Designing a minibinder against 7,8-dihydroneopterin aldolase

Target, bacterial 7,8-dihydroneopterin aldolase: MMPDTNNYIELAGMEFFSYHGHYDEEQIVGNRFVVDLKVNADFSRASLSDDLFDTVDYQELYSIVAEEMAIPSKLLESVAKRIIERLKKRYPQVKGATLSISKLNPSLGGQVGAARIVFSY

Starting binder, 80 residues: SEERVKEVAKGLVEQVKKGAKEEFIEFNLKQIVPAYSSDGRYYLLSLLKEELEKADEESKERIKRLVEIVERLIEEEENQ

A model of the two together, with the target as the first chain:
Amino acid sequence: MMPDTNNYIELAGMEFFSYHGHYDEEQIVGNRFVVDLKVNADFSRASLSDDLFDTVDYQELYSIVAEEMAIPSKLLESVAKRIIERLKKRYPQVKGATLSISKLNPSLGGQVGAARIVFSY
Amino acid sequence: SEERVKEVAKGLVEQVKKGAKEEFIEFNLKQIVPAYSSDGRYYLLSLLKEELEKADEESKERIKRLVEIVERLIEEEENQ
């Protein structure tokens, strides 16, 4: 029997503008970022699954992401680590999550749709 | 989350000092303001007003516009 690793709560397509990376050519225009956050739910332990739905708040997840994305950082990795650390502290019952931060139209000398980092635990 | 609101306020001021376009600042604020409680929204506003009082001549008008945008967005969110 496969574990229930496919069950999750997801906030997809959260959009932000930010000036991460002070020396980026786009710092005058700004950069558009898209964040996706998937919080895994493990229903193999039914009582834990009920607790998860009772204690994981979409608005609070969004607030964590929005606040950290609004704090200037030179590296997107730093932003991602802050989000993951806050998620782990706030929801220790969550066994895993996947976070994607995409910087749209990055200045790399060619046409690139996005530069994306993905963190998971 | 009081410390995080302070960091957000500092980040917004930095962006307007760098000449960020008003429409991009407003787009970001439309993501941030709904995410805050009413207390968080007014705390953010108070911090920006403090920055306006401390602003140098070069940045004062840009920070004033930032405050005005936040005031409008808070009113819109609170009156829905």
């Amino acid at each position: 029997m496969m574990p229930d690793t496919n069950n999750y709560i997801e906030l997809a397509g959260m959009e932000f503008f930010s000036y991460h990376g002070h020396y980026d050519e786009e710092q005058i225009v700004g950069n558009r970022f898209v964040v996706d956050l998937k919080v895994n739910a493990d229903f193999s332990r039914a009582s834990l699954s009920d607790d998860l739905f009772d204690t994981v708040d979409y608005q609070e997840l969004y607030s964590i992401v929005a606040e950290e994305m609004a704090i200037p950082s030179k590296l997107l990795e730093s932003v991602a680590k802050r989000i993951i650390e806050r998620l782990k502290k706030r929801y220790p019952q969550v066994k895993g999550a996947t976070l994607s931060i995409s910087k749209l139209n990055p200045s790399l000398g060619g046409q690139v749709g996005a530069a994306r980092i993905v963190f998971s635990y | 989350s009081e410390e995080r609101v302070k960091e957000v306020a500092k980040g917004l001021v930095e962006q307007v000092k760098k000449g960020a376009k008003e429409e991009f600042i407003e787009f970001n604020l439309k993501q941030i303001v709904p995410a805050y409680s009413s207390d968080g929204r007014y705390y953010l506003l108070s911090l920006l007003k403090e920055e306006l009082e401390k602003a140098d001549e070069e940045s004062k008008e840009r920070i004033k516009r930032l405050v005005e945008i936040v005031e409008r967005l808070i009113e819109e969110e609170e009156n829905q």

The site on the target includes a strand running from E15 to S18, the loop residue Y19, residues Q27 to V29 and R32, and a helical face from Q59 to A70 that leads into I71 and P72. All structures and outcomes here are computed rather than measured, with each effect drawn from a comparison of predicted interfaces. Each trial mutates the running best, which at first is the starting binder.

Trial 1. Q: Is the variant with G to F at position 11 predicted to outperform the running best at binding? A: No, it is predicted to underperform. The mutation puts a large aromatic ring on the binder's first helix, where there was no side chain. Neither design is placed reliably on the target, so contacts cannot explain the loss.

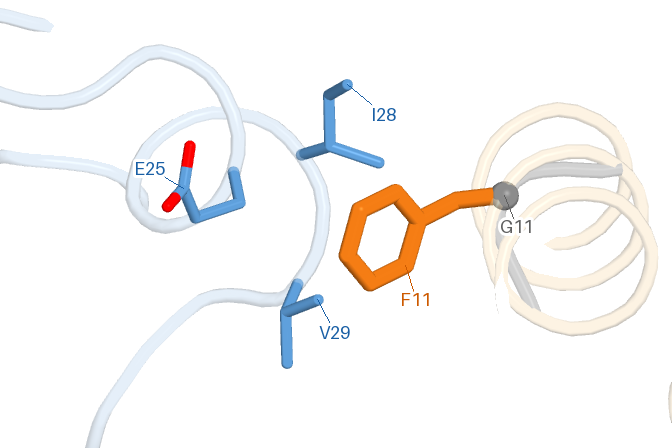
G to F at position 11, old binder overlaid on the new pose, with the old side chain gray, the new one orange and target E25, I28 and V29 blue. The close-ups each come from a single predicted structure, whose polar contacts are dashed; the discussion ignores those that don't recur across predictions.

Trial 2. Q: With F to G at position 24 and N to Q at position 28, is the binder expected to bind more tightly? A: No; predicted binding is weaker. Both positions lie in the binder's second helix. Glycine may loosen that helix, but neither design docks convincingly and the two effects cannot be separated.

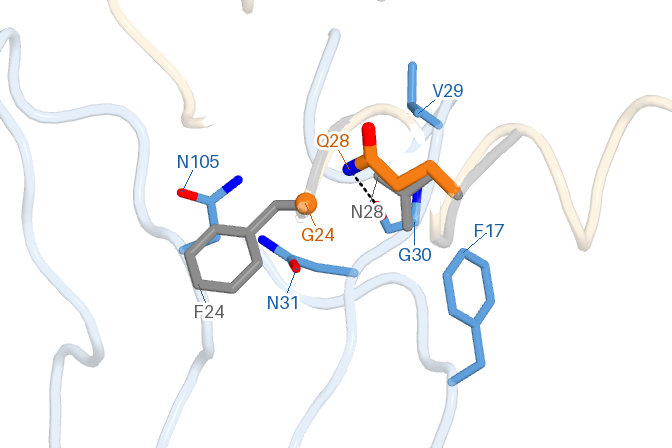
F to G at position 24 and N to Q at position 28, overlaid on the new pose, with target F17, V29 and N31.

Trial 3. Q: What does R to W at position 4 do to predicted affinity? A: It lowers it. A flexible, positive side chain in the first helix becomes a bulky, neutral one. With no dependable placement for either design, the cause stays open.

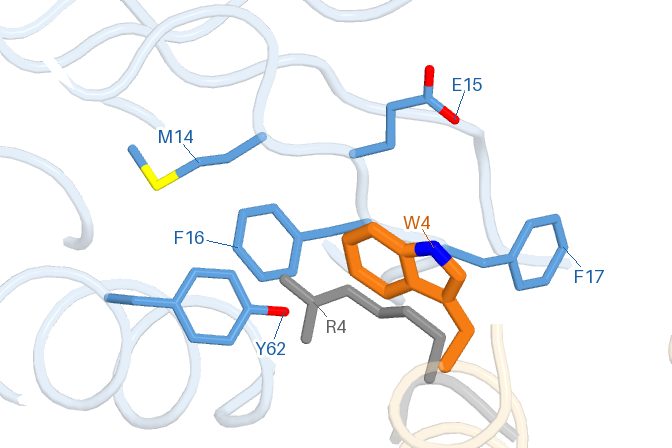
R to W at position 4, overlaid on the new pose, with target E15, F16, F17 and Y62.

Trial 4. Q: If Q to S at position 31 were made, would the binder lose grip on the target? A: No, its predicted grip stays about the same. This second-helix side chain becomes shorter but remains polar, and the docking is still uncertain. The mutation is not kept.

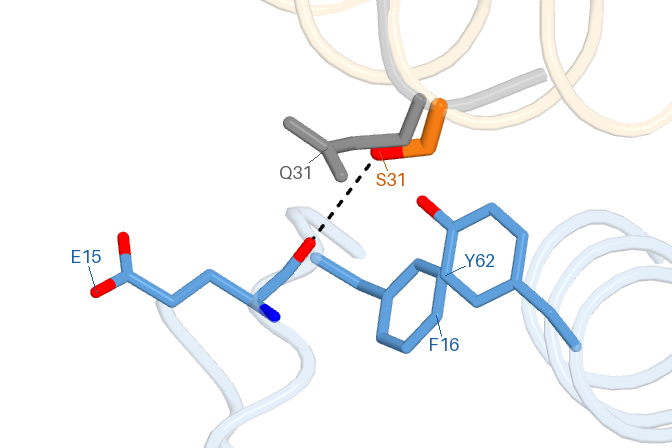
Q to S at position 31, with target E15, F16 and Y62.

Trial 5. Q: True or false: the variant with Q to F at position 31 binds less tightly than the running best. A: True, it is predicted to bind less tightly. Since serine is tolerated and phenylalanine is not, this position may prefer a polar or less bulky residue, though no trustworthy contacts support that inference.

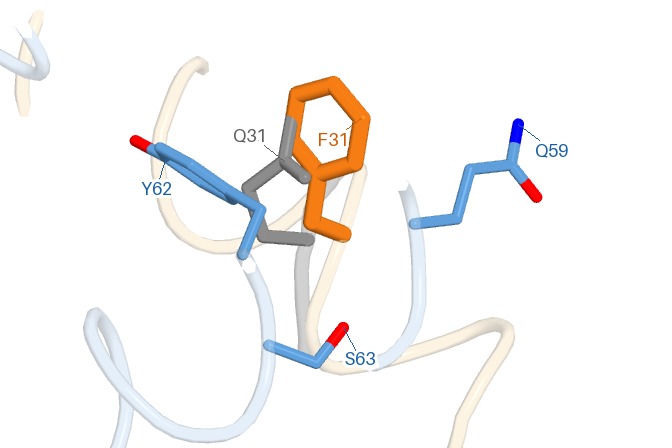
Q to F at position 31, overlaid on the new pose, with target Q59, Y62 and S63.

Trial 6. Q: With G to K at position 11 and Y to R at position 36, is the binder at least as good as the running best? A: No, its predicted binding falls short. The mutations add positive charge to the first helix and a loop. The binder still has no clear placement, leaving the result unexplained.

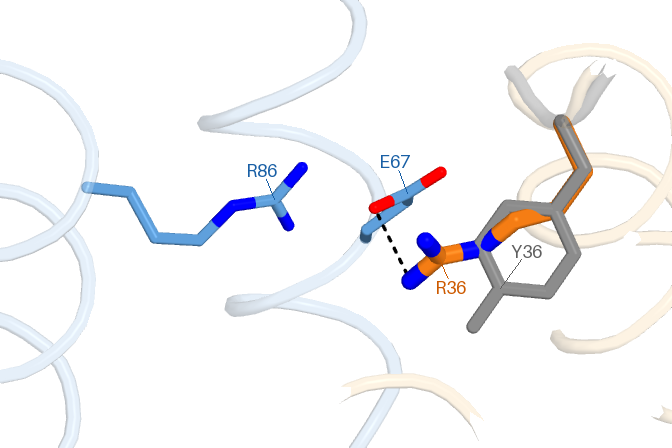
Y to R at position 36, overlaid on the new pose, with target E67 and R86.

Trial 7. Q: Does the variant with F to N at position 24 and N to Q at position 28 outperform the running best? A: Yes, it is predicted to bind better, and both mutations are carried forward. The binder now docks credibly: its N24 rests against target F17, while its Q28 grazes target F17, Y19 and A70. The trial 2 variant differs only in having glycine at position 24, so asparagine is the better of the two, perhaps because it gives F17 a side chain to lean on. What Q28 contributes is not isolated.

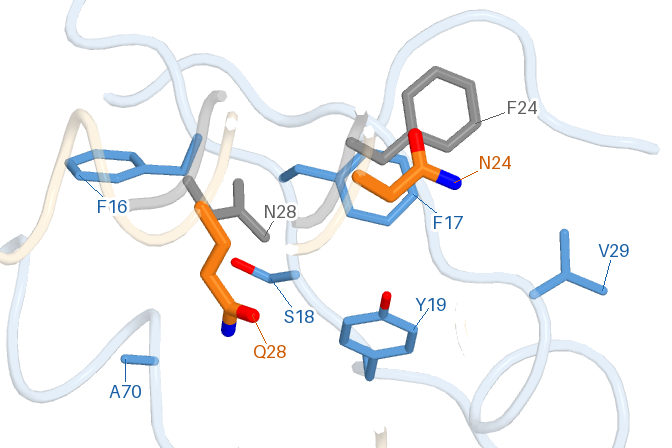
F to N at position 24 and N to Q at position 28, with target F17, Y19 and A70.

Trial 8. Q: With Q to R at position 15 and F to M at position 27, does the binder hold the target more tightly? A: No; modelled binding is weaker. In the running best, Q15 of the first helix lies against target Y19, and F27 of the second nestles among target F16, F17 and R32. The variant loses its reliable placement. Flexible methionine may be a poor substitute for a flat ring among aromatic and arginine side chains, but either mutation could be responsible.

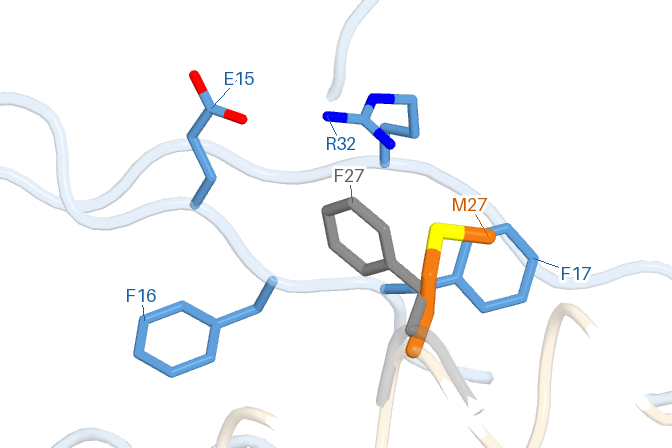
F to M at position 27, with target F16, F17 and R32.

Trial 9. Q: What do R to K at position 4 and F to K at position 27 do to affinity? A: They lower predicted affinity sharply. Binder R4 touches target E67 and forms a salt bridge with E68, despite the target's positive R82 and R86 nearby. Lysine keeps that charge with less reach, while at position 27 it brings a charge to a largely aromatic patch. Either change might explain why the docking becomes uncertain.

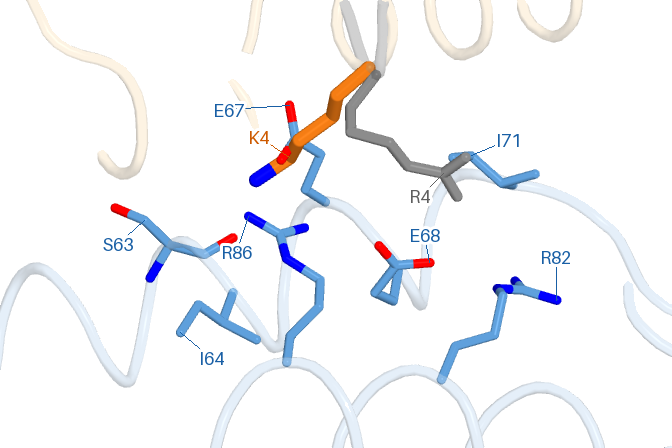
R to K at position 4, overlaid on the earlier pose, with target E67, E68, R82 and R86.

Trial 10. Q: Would Q to N at position 31 and A to L at position 35 cost the binder grip? A: Yes, its predicted grip loosens greatly. Binder Q31 sits against target E15 and F16 and hydrogen-bonds to Y62 through both side chain and backbone. Binder A35, also in the second helix, fits against target Y62 and S63, with a backbone hydrogen bond to S63. The variant has no convincing placement, possibly because asparagine is too short, leucine too large, or both.

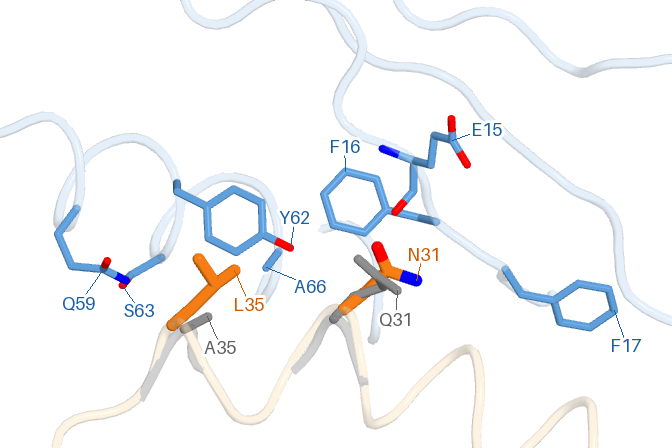
Q to N at position 31 and A to L at position 35, overlaid on the earlier pose, with target F16, Y62 and S63.

Trial 11. Q: True or false: Q to L at position 15 with N to G at position 24 weakens binding. A: True, predicted binding is far weaker. The mutations alter the binder residues that meet target Y19 and F17, respectively, and no dependable docking remains. Glycine at position 24 also appears in the weaker variant of trial 2, which makes it a suspect without clearing leucine.

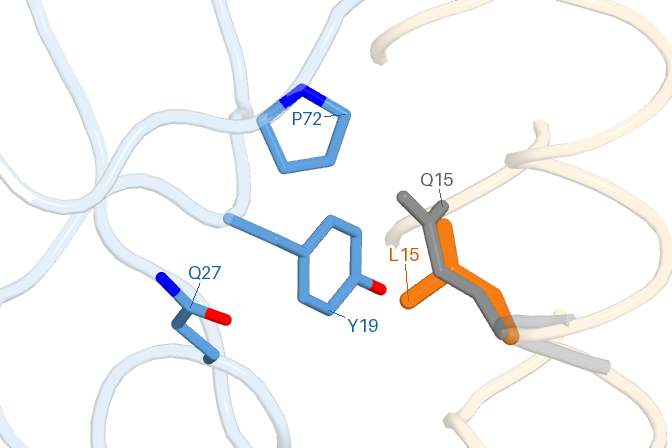
Q to L at position 15, overlaid on the earlier pose, with target Y19, Q27 and P72.

Trial 12. Q: Does P to A at position 34 clear the bar set by the running best? A: Yes, it surpasses it in predicted binding and is kept. Both residues make a backbone hydrogen bond to target Q59, and binder Q31 actually loses its backbone bond to target Y62, so the contacts do not explain the gain. Removing proline may let the second helix take a more favorable shape.

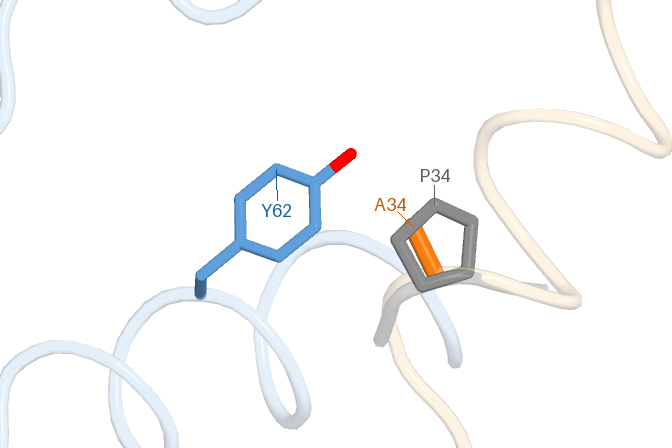
P to A at position 34, with target Y62.

Trial 13. Q: Does the variant with G to N at position 11 and Q to R at position 15 outperform the running best? A: Yes, its computed binding is better, and both mutations are carried forward. Binder N11 settles against target P72, which glycine only brushed. Binder R15 keeps the contact with target Y19 and adds a hydrogen bond to the backbone of target Q27, although binder F27 loses touch with target E15. The longer side chains plausibly fill gaps, but neither earns sole credit. R15's presence here suggests that methionine was the trouble in trial 8.

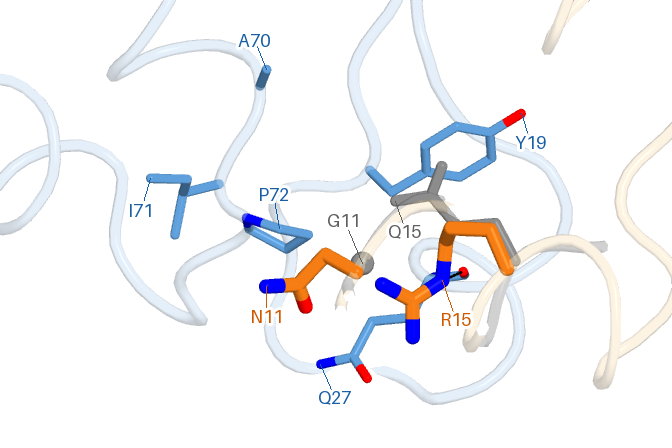
G to N at position 11 and Q to R at position 15, with target Y19, Q27 and P72.

Trial 14. Q: With A to Y at position 20 and F to W at position 27, is binding tighter? A: No; predicted binding is much weaker. In a binder loop, Y20 retains alanine's contact with target Y19 and adds I28. W27, however, meets only target F17, giving up F16 and R32. Elsewhere, binder V8 parts from target A70, binder I25 parts from target Y19, and R15 loses its bond to target Q27. The added bulk at one or both positions probably shifts the binder out of its close fit.

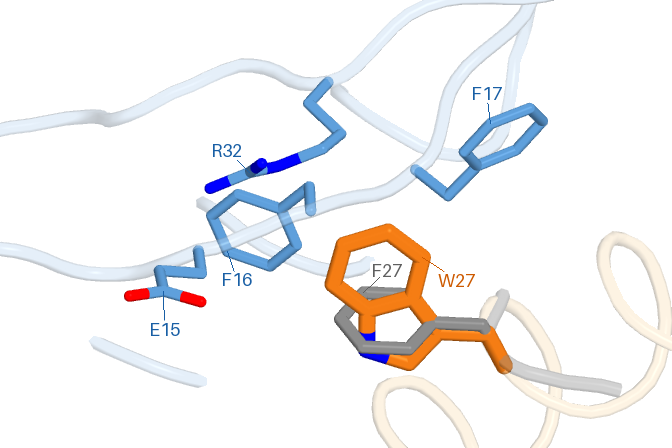
F to W at position 27, with target F16, F17 and R32.

Trial 15. Q: What does A to W at position 35 do to affinity? A: It lowers predicted affinity steeply. Alanine lies close against target Y62 and S63, whereas the tryptophan variant cannot be placed reliably. There appears to be little room here, which also fits the loss with leucine in trial 10.

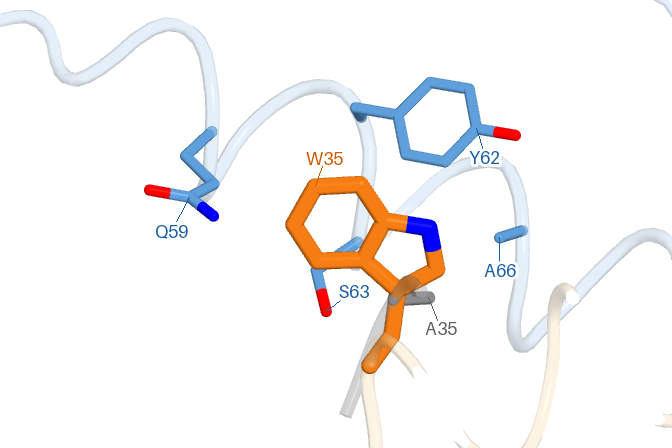
A to W at position 35, with target Q59, Y62, S63 and A66.

Trial 16. Q: If V to K at position 8 were made, would the binder lose grip? A: Yes, its modelled grip loosens greatly. V8, in the first helix, lies against target A70 and I71, and with lysine the docking becomes uncertain. A long, charged side chain probably suits this nonpolar patch poorly.

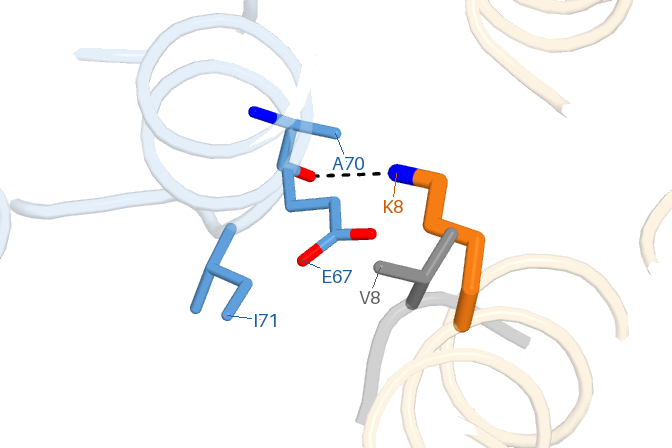
V to K at position 8, with target E67, A70 and I71.

The overall best is the design from trial 13: SEERVKEVAKNLVERVKKGAKEENIEFQLKQIVAAYSSDGRYYLLSLLKEELEKADEESKERIKRLVEIVERLIEEEENQ

It carries N11, R15, N24, Q28 and A34. Its interface is modelled with confidence, and it is predicted to bind far better than the starting binder.

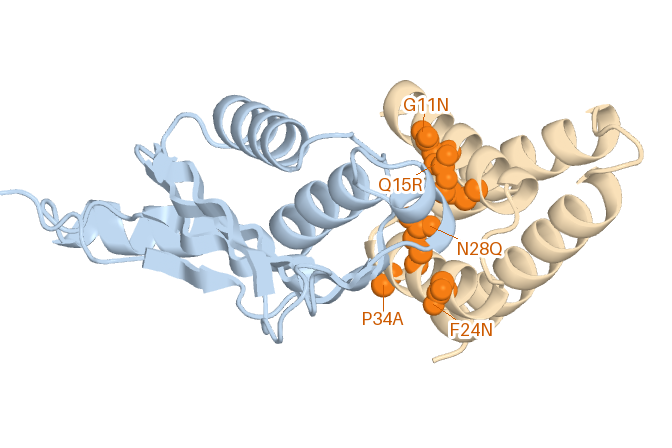
The whole final complex, with the target pale blue, the binder pale orange and the side chains that differ from the start as orange spheres.

The predictions favor a binder whose second helix fits closely along the target's aromatic residues. That means phenylalanine at position 27 against target F16, F17 and R32, asparagine at 24 beside F17, and glutamines at 28 and 31 to meet Y19 and hydrogen-bond to Y62, respectively. Alanine suits positions 34 and 35, where the binder's backbone bonds to target Q59 and S63.

On the first helix, the favored design has nonpolar valine at position 8 against target A70 and I71, asparagine at 11 against P72, and arginines at 4 and 15 reaching E68 and the backbone of Q27. The clearest things to avoid are lysine at position 8, bulk at 35 and proline at 34. The predictions also disfavor glycine at 24 and the replacements tried for F27, though those were only seen alongside other mutations.